User: My target is an isopeptide-forming domain-containing fimbrial protein from Streptococcus suis, possibly just one domain of it: GSIVKDVNGADRADLATREESFTYHITSAVPTDATAFELSDTLVDVLEFDGEKGGATVTIDGKDASADATIAVQDQRLTVTLSEAQVKANGGKEVVVSFTAKIRPGANLSAYKVDGKTEIPNTAEYVINNNPETKKKSNEVPVT

The starting design is a 63-residue minibinder: NEKERRLRLLETDLEILLGQYEKLAAEPPSSDPEERQKRARRLEKLERRMAQTAAQIEKVERQ

In silico complex, binder last:
Amino acid sequence: GSIVKDVNGADRADLATREESFTYHITSAVPTDATAFELSDTLVDVLEFDGEKGGATVTIDGKDASADATIAVQDQRLTVTLSEAQVKANGGKEVVVSFTAKIRPGANLSAYKVDGKTEIPNTAEYVINNNPETKKKSNEVPVT
Amino acid sequence: NEKERRLRLLETDLEILLGQYEKLAAEPPSSDPEERQKRARRLEKLERRMAQTAAQIEKVERQ
């Protein structure tokens, strides 16, 4: 299986202003022969979800499947859990989680300066059958 | 190809946002002023997200 992350459809986002919201996509495939699948994303401290749960949505094969998923935020972590029925019915199909974030107003970004440039990292991960040994992390996408 | 993938993701976002906007806009306004203000703020937020998504689509199309 694979898990790929983008921001605004690209491998990085260069914000025009610090107030600009940006959208993360997590693209993966529903595992075959599984009964549980969870995708998650933990924001670093200087980011916040923009709107309730970042306005998170889930598609399977490009069709909105958000009503059949459990979408939760606790602290800085968004989790998206497909139901057992959805996992069993959709093995091998593309799943995309989309959600929106922003830089916290007034946040001090100095900890994220790399070679004079601010880069705020983000990665996503999945877990299959609630088994931590299946965990896989996405590529990292910076916001500057 | 990469451009087509980026556009597909963003266009899907926009389609879902438009559906959310239309559903909320079709609901009759509450008689409670506080609930009317909450609805107005939610519609405004959806409008901003749709505008942002549309701008990203235009940006990708120009590349």
């Amino acid at each position: 299986g694979s898990i790929v992350k983008d921001v605004n459809g690209a491998d990085r986002a260069d914000l025009a202003t610090r107030e600009e919201s940006f959208t993360y996509h997590i693209t993966s495939a529903v595992p075959t022969d599984a009964t549980a699948f969870e995708l998650s994303d933990t924001l670093v401290d200087v980011l916040e979800f923009d709107g309730e749960k970042g306005g998170a949505t889930v598609t399977i094969d490009g069709k909105d499947a958000s009503a059949d998923a459990t979408i939760a935020v606790q602290d800085q972590r968004l989790t998206v859990t497909l139901s057992e029925a959805q996992v069993k019915a959709n093995g091998g199909k593309e799943v995309v989680v989309s959600f929106t974030a922003k830089i916290r107003p007034g946040a001090n970004l100095s900890a994220y300066k790399v070679d004079g440039k601010t880069e705020i990292p983000n990665t996503a991960e999945y877990v299959i059958n609630n088994n931590p040994e299946t965990k896989k992390k996405s590529n990292e996408v910076p916001v500057t | 190809n990469e451009k087509e993938r980026r556009l597909r993701l963003l266009e899907t976002d926009l389609e879902i946002l438009l559906g959310q906007y239309e559903k909320l806009a079709a609901e009759p306004p509450s008689s409670d002023p506080e609930e009317r203000q909450k609805r107005a703020r939610r519609l405004e937020k959806l409008e901003r997200r749709m505008a942002q998504t549309a701008a990203q689509i235009e940006k990708v199309e120009r590349q």

How does it sit on the target?

Advisor: All structures and binding outcomes here are computed, not measured. Two binder helices lie against the target's strands and loops. On the first, Arg6 hydrogen-bonds to the backbone of target Gly9, and Asp13 to target His25 and Ser98. Binder Leu9 and Leu10 also touch that histidine, while Ile16 rests on target Thr57 and Asp64. On the second helix, Lys45 forms a salt bridge with target Asp50, Arg49 hydrogen-bonds to target Thr100, and Gln56 meets target Asn8.

User: Is this binder improved by D13K/I16Y?

Advisor: It appears not; predicted binding worsens sharply, and the binder cannot be placed reliably. Lysine reverses the charge facing target His25 and Ser98, while tyrosine adds bulk by target Thr57 and Asp64. Either swap could be responsible.

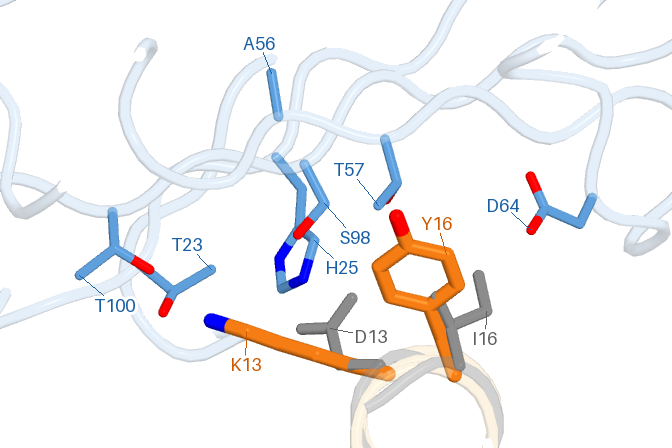
D13K/I16Y overlaid on the earlier pose, with old side chains gray, new ones orange, and target residues including His25, Thr57 and Ser98 blue. These views use one predicted model apiece and draw its polar contacts as dashes; only those that persist from model to model count as bonds in the text.

User: What's the binding outcome of I16L alone?

Advisor: A predicted improvement, making this the running best. Leucine touches target Thr57 and Asp64 just as isoleucine does, so its different branching may simply fit better or favor the helix. Binder Arg6 also gains a salt bridge with target Asp11.

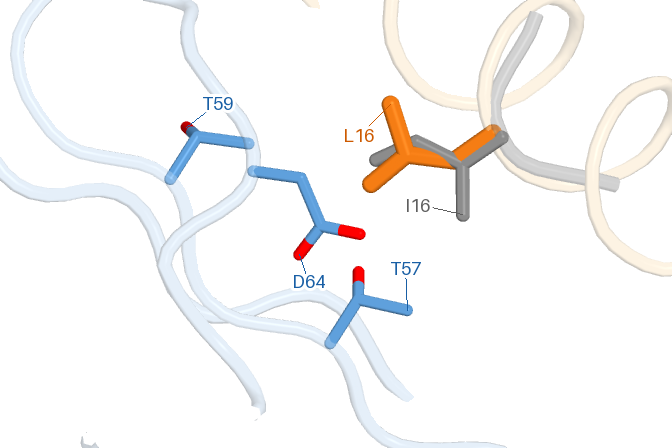
I16L beside target Thr57, Thr59 and Asp64.

User: Does R6Y/K45Q disrupt the binder's association with the target?

Advisor: Yes, association is predicted to weaken. Binder Tyr6 hydrogen-bonds to the backbone of target Asn8 and reaches His25, but cannot replace arginine's salt bridge to target Asp11. Binder position 45 only grazes the target before and after, which makes R6Y the likelier cause, though it isn't isolated.

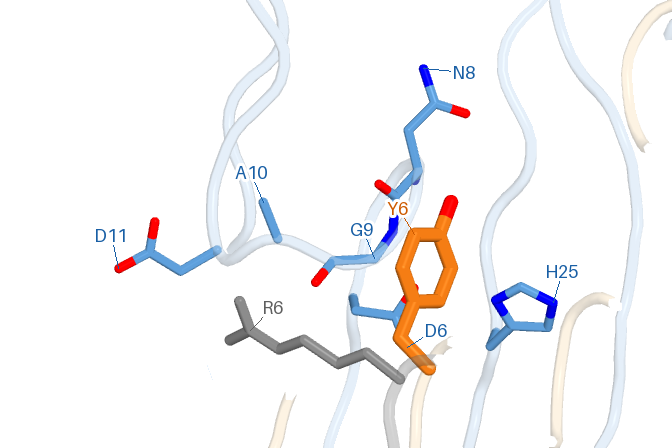
R6Y near target Asn8, Gly9, Asp11 and His25.

User: Does R6E improve the binder?

Advisor: It appears not; computed binding is far worse. Glutamate still touches target Gly9 but loses the backbone hydrogen bond there, along with the contacts to target Ala10 and Asp11. An acid probably suits this loop poorly, since it would repel the aspartate and cannot donate arginine's hydrogen bond.

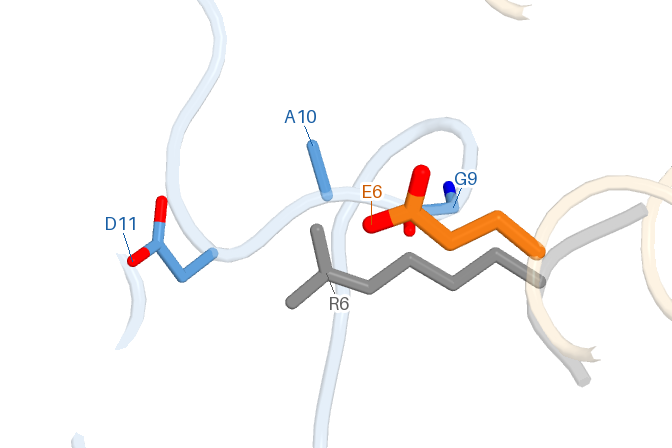
R6E beside target Gly9, Ala10 and Asp11.

User: What's the outcome of R6E/L9M/R42N?

Advisor: A large reduction in predicted binding, with no dependable pose. R6E is damaging alone and may be explanation enough. That obscures any effect of changing binder Leu9, which lies against target His25 and Val96, or binder Arg42, which has no lasting contact.

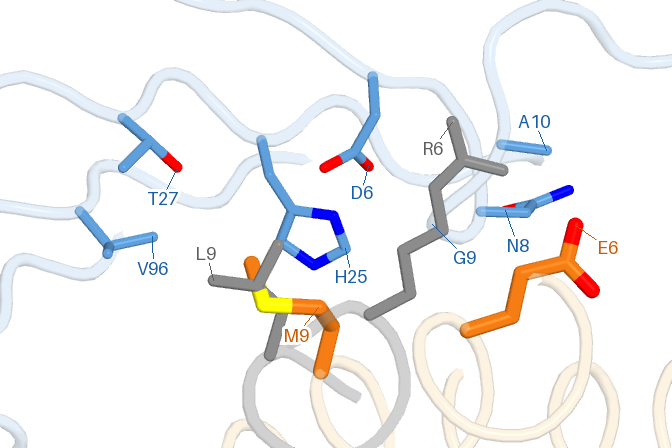
R6E/L9M near target Gly9, His25 and Val96.

User: Does L9E/L10Y/L16N disrupt association?

Advisor: Yes, modelled association is severely disrupted, and no clear arrangement emerges. These three binder leucines cover a stretch including target Asn8, His25, Val96 and Thr57. More polar replacements plausibly spoil that packing, though the round cannot apportion blame.

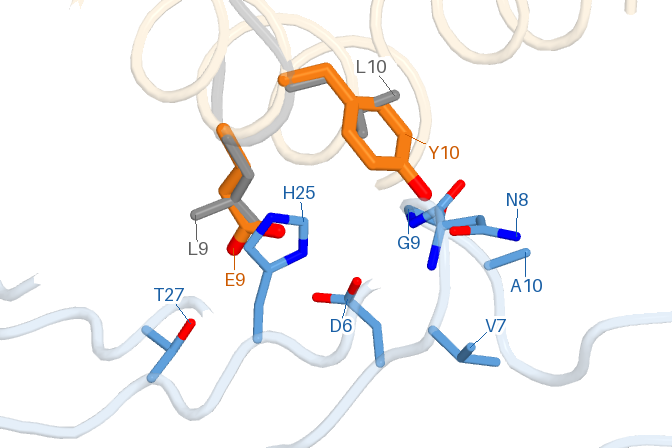
L9E/L10Y superimposed on the earlier pose near target Asn8, Gly9 and His25.

User: Is the binder improved by S31G/K45F?

Advisor: It appears not; predicted binding worsens. Phenylalanine settles against target Asp50 and Gly51, which lysine only brushes in the running best. Binder Arg5 and Arg48 gain salt bridges to target Asp6 and Asp50 respectively, while binder Arg6 loses its own. The contacts don't readily explain the decline. Glycine might loosen the binder's loop, away from the target, but neither swap is isolated.

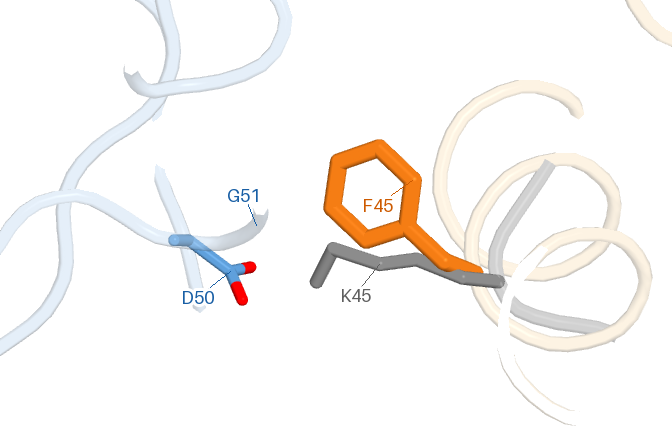
K45F beside target Asp50 and Gly51.

User: What does R8L do to binding?

Advisor: A reduction is predicted. Binder Arg8 forms a salt bridge with target Glu94, whereas leucine finds no stable partner. Binder Arg5 takes over that glutamate, but Arg6 loses its bridge to target Asp11, so the compensation seems incomplete.

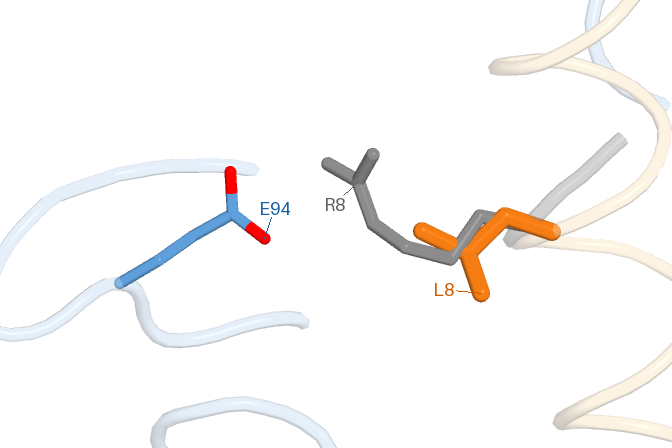
R8L with target Glu94.

User: Does L9F/K45H disrupt association?

Advisor: Yes, predicted association falls steeply, leaving the pose uncertain. A rigid ring may be too bulky where binder Leu9 fits against target His25 and Val96. Binder Lys45 makes only glancing contact, but its swap could contribute too.

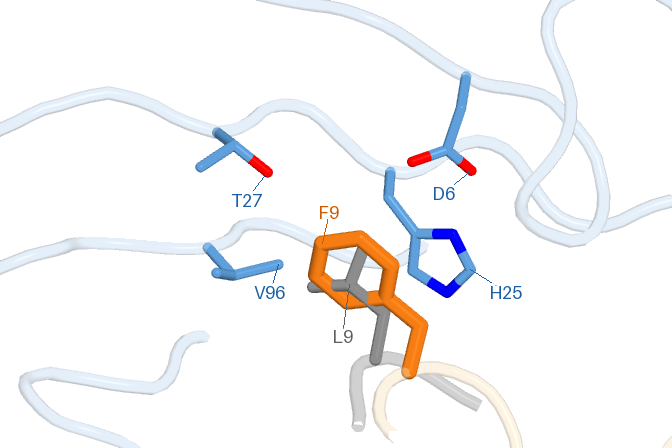
L9F near target His25, Thr27 and Val96.

User: Is L10F an improvement?

Advisor: It appears not; predicted binding hardly changes. Phenylalanine keeps leucine's contacts with target Asn8 and His25 but drops Gly9. Binder Arg6 loses its bridge to target Asp11 while binder Arg5 gains one to target Asp6, and both form new hydrogen bonds to the target's backbone. These shifts may cancel out. The running best still carries only I16L.

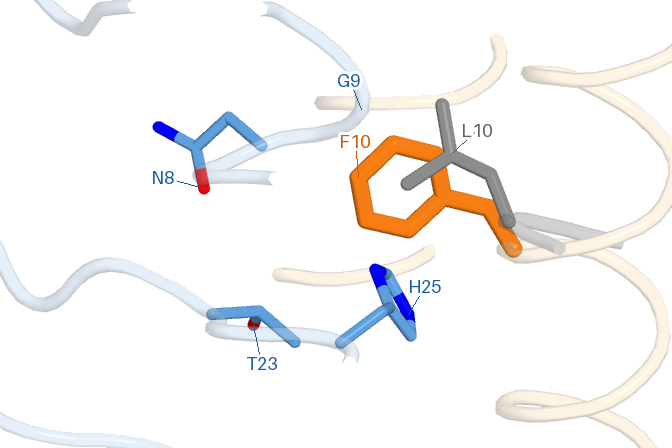
L10F beside target Asn8, Gly9 and His25.

User: What's the binding outcome of R5F/L9E/L10P?

Advisor: A large predicted reduction, without a trustworthy pose. Glutamate puts charge where leucine meets target His25 and Val96, and proline probably distorts the binder's first helix. Binder Arg5 only skims the target, though its replacement can't be judged separately.

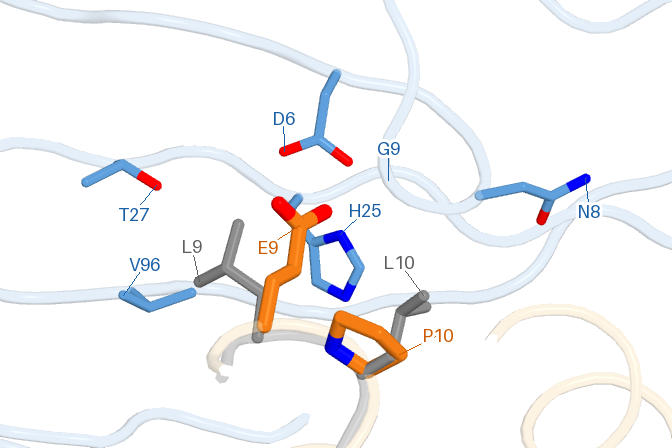
L9E/L10P laid onto the earlier pose near target Asn8, His25 and Val96.

User: Does K38R/R49K disrupt association?

Advisor: No, association is predicted to strengthen, and both swaps join the running best. Binder Lys49 rests against target Thr100 in place of arginine's hydrogen bond, and binder Gln52 gains a hydrogen bond to target Ser21. Binder position 38 has no persistent contact either way. The smaller lysine may let the second helix settle differently, but credit belongs to the pair.

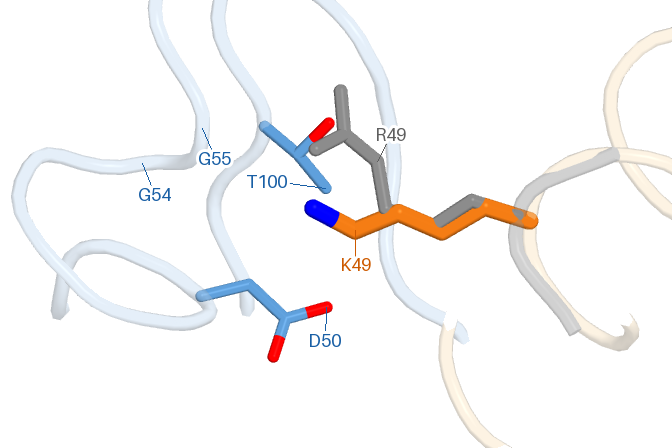
R49K near target Asp50 and Thr100.

User: Is the binder improved by R5Q/D13H/Q20T?

Advisor: It appears not; expected binding is much worse, and the placement is unresolved. Binder Arg5 and Gln20 touch the target only lightly, so suspicion falls on losing Asp13, whose carboxylate hydrogen-bonds to target His25 and Ser98. Both rounds replacing it fare badly, though each includes other swaps.

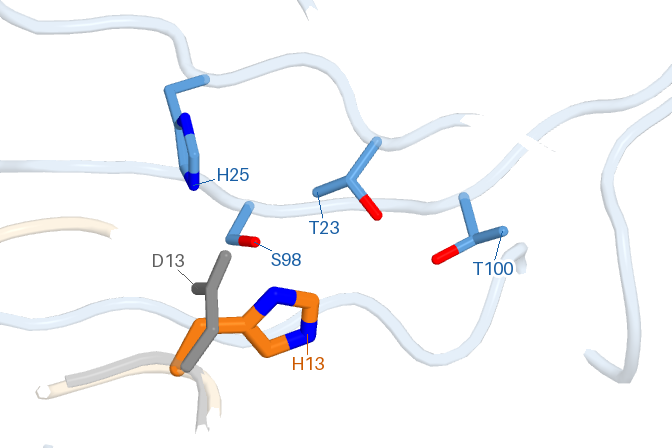
D13H overlaid on the earlier pose beside target His25 and Ser98.

User: What's the outcome of R42V/K45F/Q56L?

Advisor: An improvement in predicted binding, so all three carry forward. In the preceding design, binder Lys45 forms a salt bridge with target Asp50. Phenylalanine instead spreads over target Asp50, Gly51, Gly55 and Thr100, where the glycines plausibly leave room for a flat ring. Binder Val42 edges up to target Glu52, and Leu56 keeps glutamine's contact with target Asn8.

Binder Arg38 and Arg48 gain bridges to target Glu52 and Asp50 respectively, although Arg6 lets go of target Asp11 and Leu10 of target His25. Since K45F loses ground alongside S31G, its value may depend on its surroundings, or the accompanying swaps may decide both rounds.

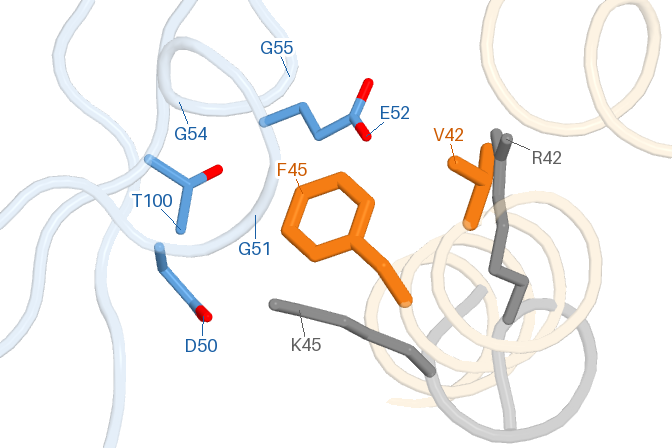
R42V/K45F near target Asp50, Gly51, Glu52, Gly55 and Thr100.

User: Does Q20R/M50I disrupt association?

Advisor: No, modelled association is promoted, and this becomes the running best. Where binder Gln20 scarcely reaches target Thr57, the longer arginine hydrogen-bonds to the backbone of target Gly55 and Ala56. Binder Val42 also sits more firmly on target Glu52. The new bonds are a plausible cause, although M50I, with no regular target contact, could help indirectly.

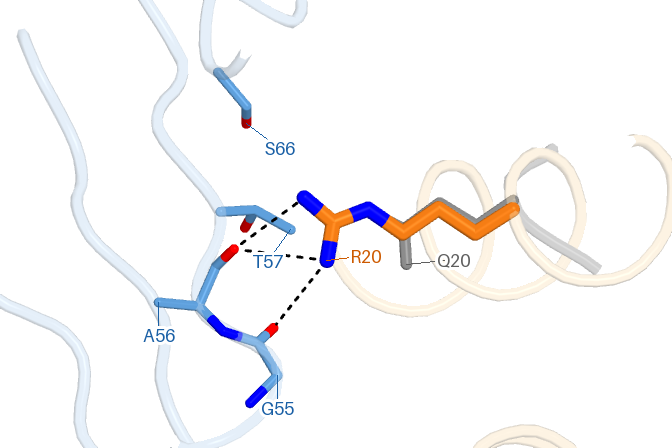
Q20R beside target Gly55, Ala56 and Thr57.

User: Does L10H/L16R/L56S improve the binder?

Advisor: It appears not; predicted binding drops greatly, with no convincing pose. Binder Leu10 and Leu56 both lean on target Asn8, and Leu16 on target Thr57 and Asp64. Polar replacements probably sacrifice that fit, and arginine's chance to pair with the aspartate doesn't rescue the combination.

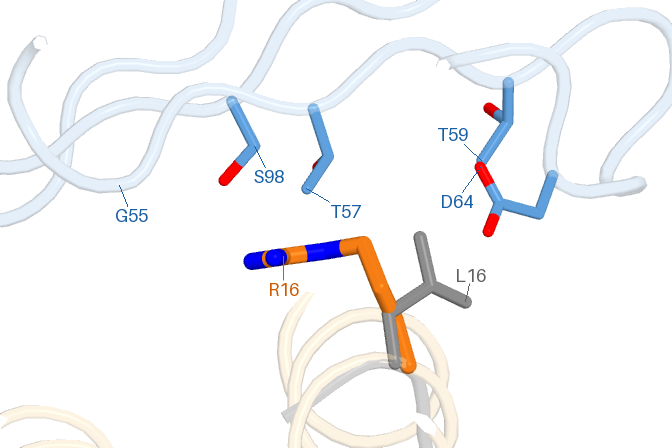
L16R near target Thr57, Thr59 and Asp64.

User: What's the binding outcome of Q37E/R39V/E47Q?

Advisor: No meaningful shift is predicted, and the swaps aren't kept. These positions on the binder's second helix make no sustained target contact before or after, which probably explains their tolerance.

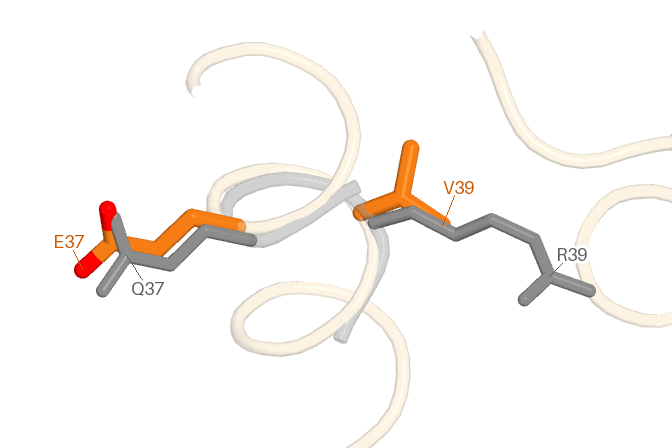
Q37E/R39V, with no target residue close enough to draw.

User: Which design is best overall?

Advisor: The one carrying I16L/Q20R/K38R/R42V/K45F/R49K/M50I/Q56L, which has a confidently modelled interface and is predicted to bind far better than the start: NEKERRLRLLETDLELLLGRYEKLAAEPPSSDPEERQRRARVLEFLERKIAQTAALIEKVERQ

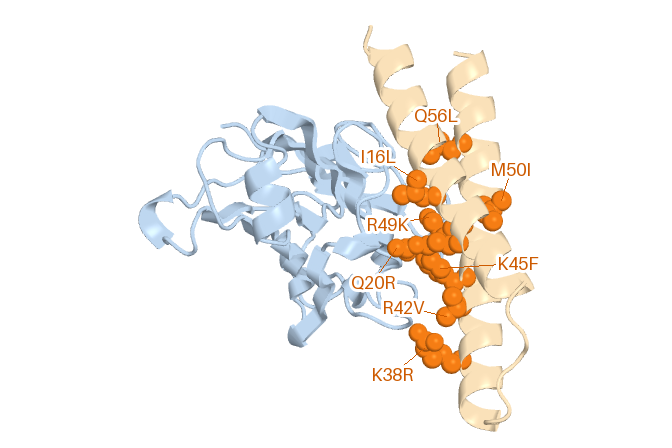
The whole final complex, with the target pale blue, the binder pale orange, and side chains that differ from the start as orange spheres.

User: What does this target want from a binder?

Advisor: On the binder's first helix, the predictions favor leucines at 9, 10 and 16 against target His25, Asn8 and Thr57 respectively, with Asp13 hydrogen-bonding to target His25 and Ser98. They also favor arginines at binder positions 6 and 20 to reach the backbone of target loops, and arginine over leucine at 8. The salt bridge to target Asp11 appears dispensable.

On the second helix, they favor Phe45 over the target's glycine-rich loop, with Val42 alongside and Arg38 and Arg48 pairing with target Glu52 and Asp50. Binder Lys49 and Gln52 add hydrogen bonds to target Thr23 and Ser21, and Leu56 covers target Asn8. The gains on this helix and at binder position 20 come from combined swaps, so individual contributions remain uncertain.

The predictions disfavor an acid at binder position 6, along with combinations that replace Asp13, put a ring at 9, introduce proline into the first helix, or turn the interface leucines polar.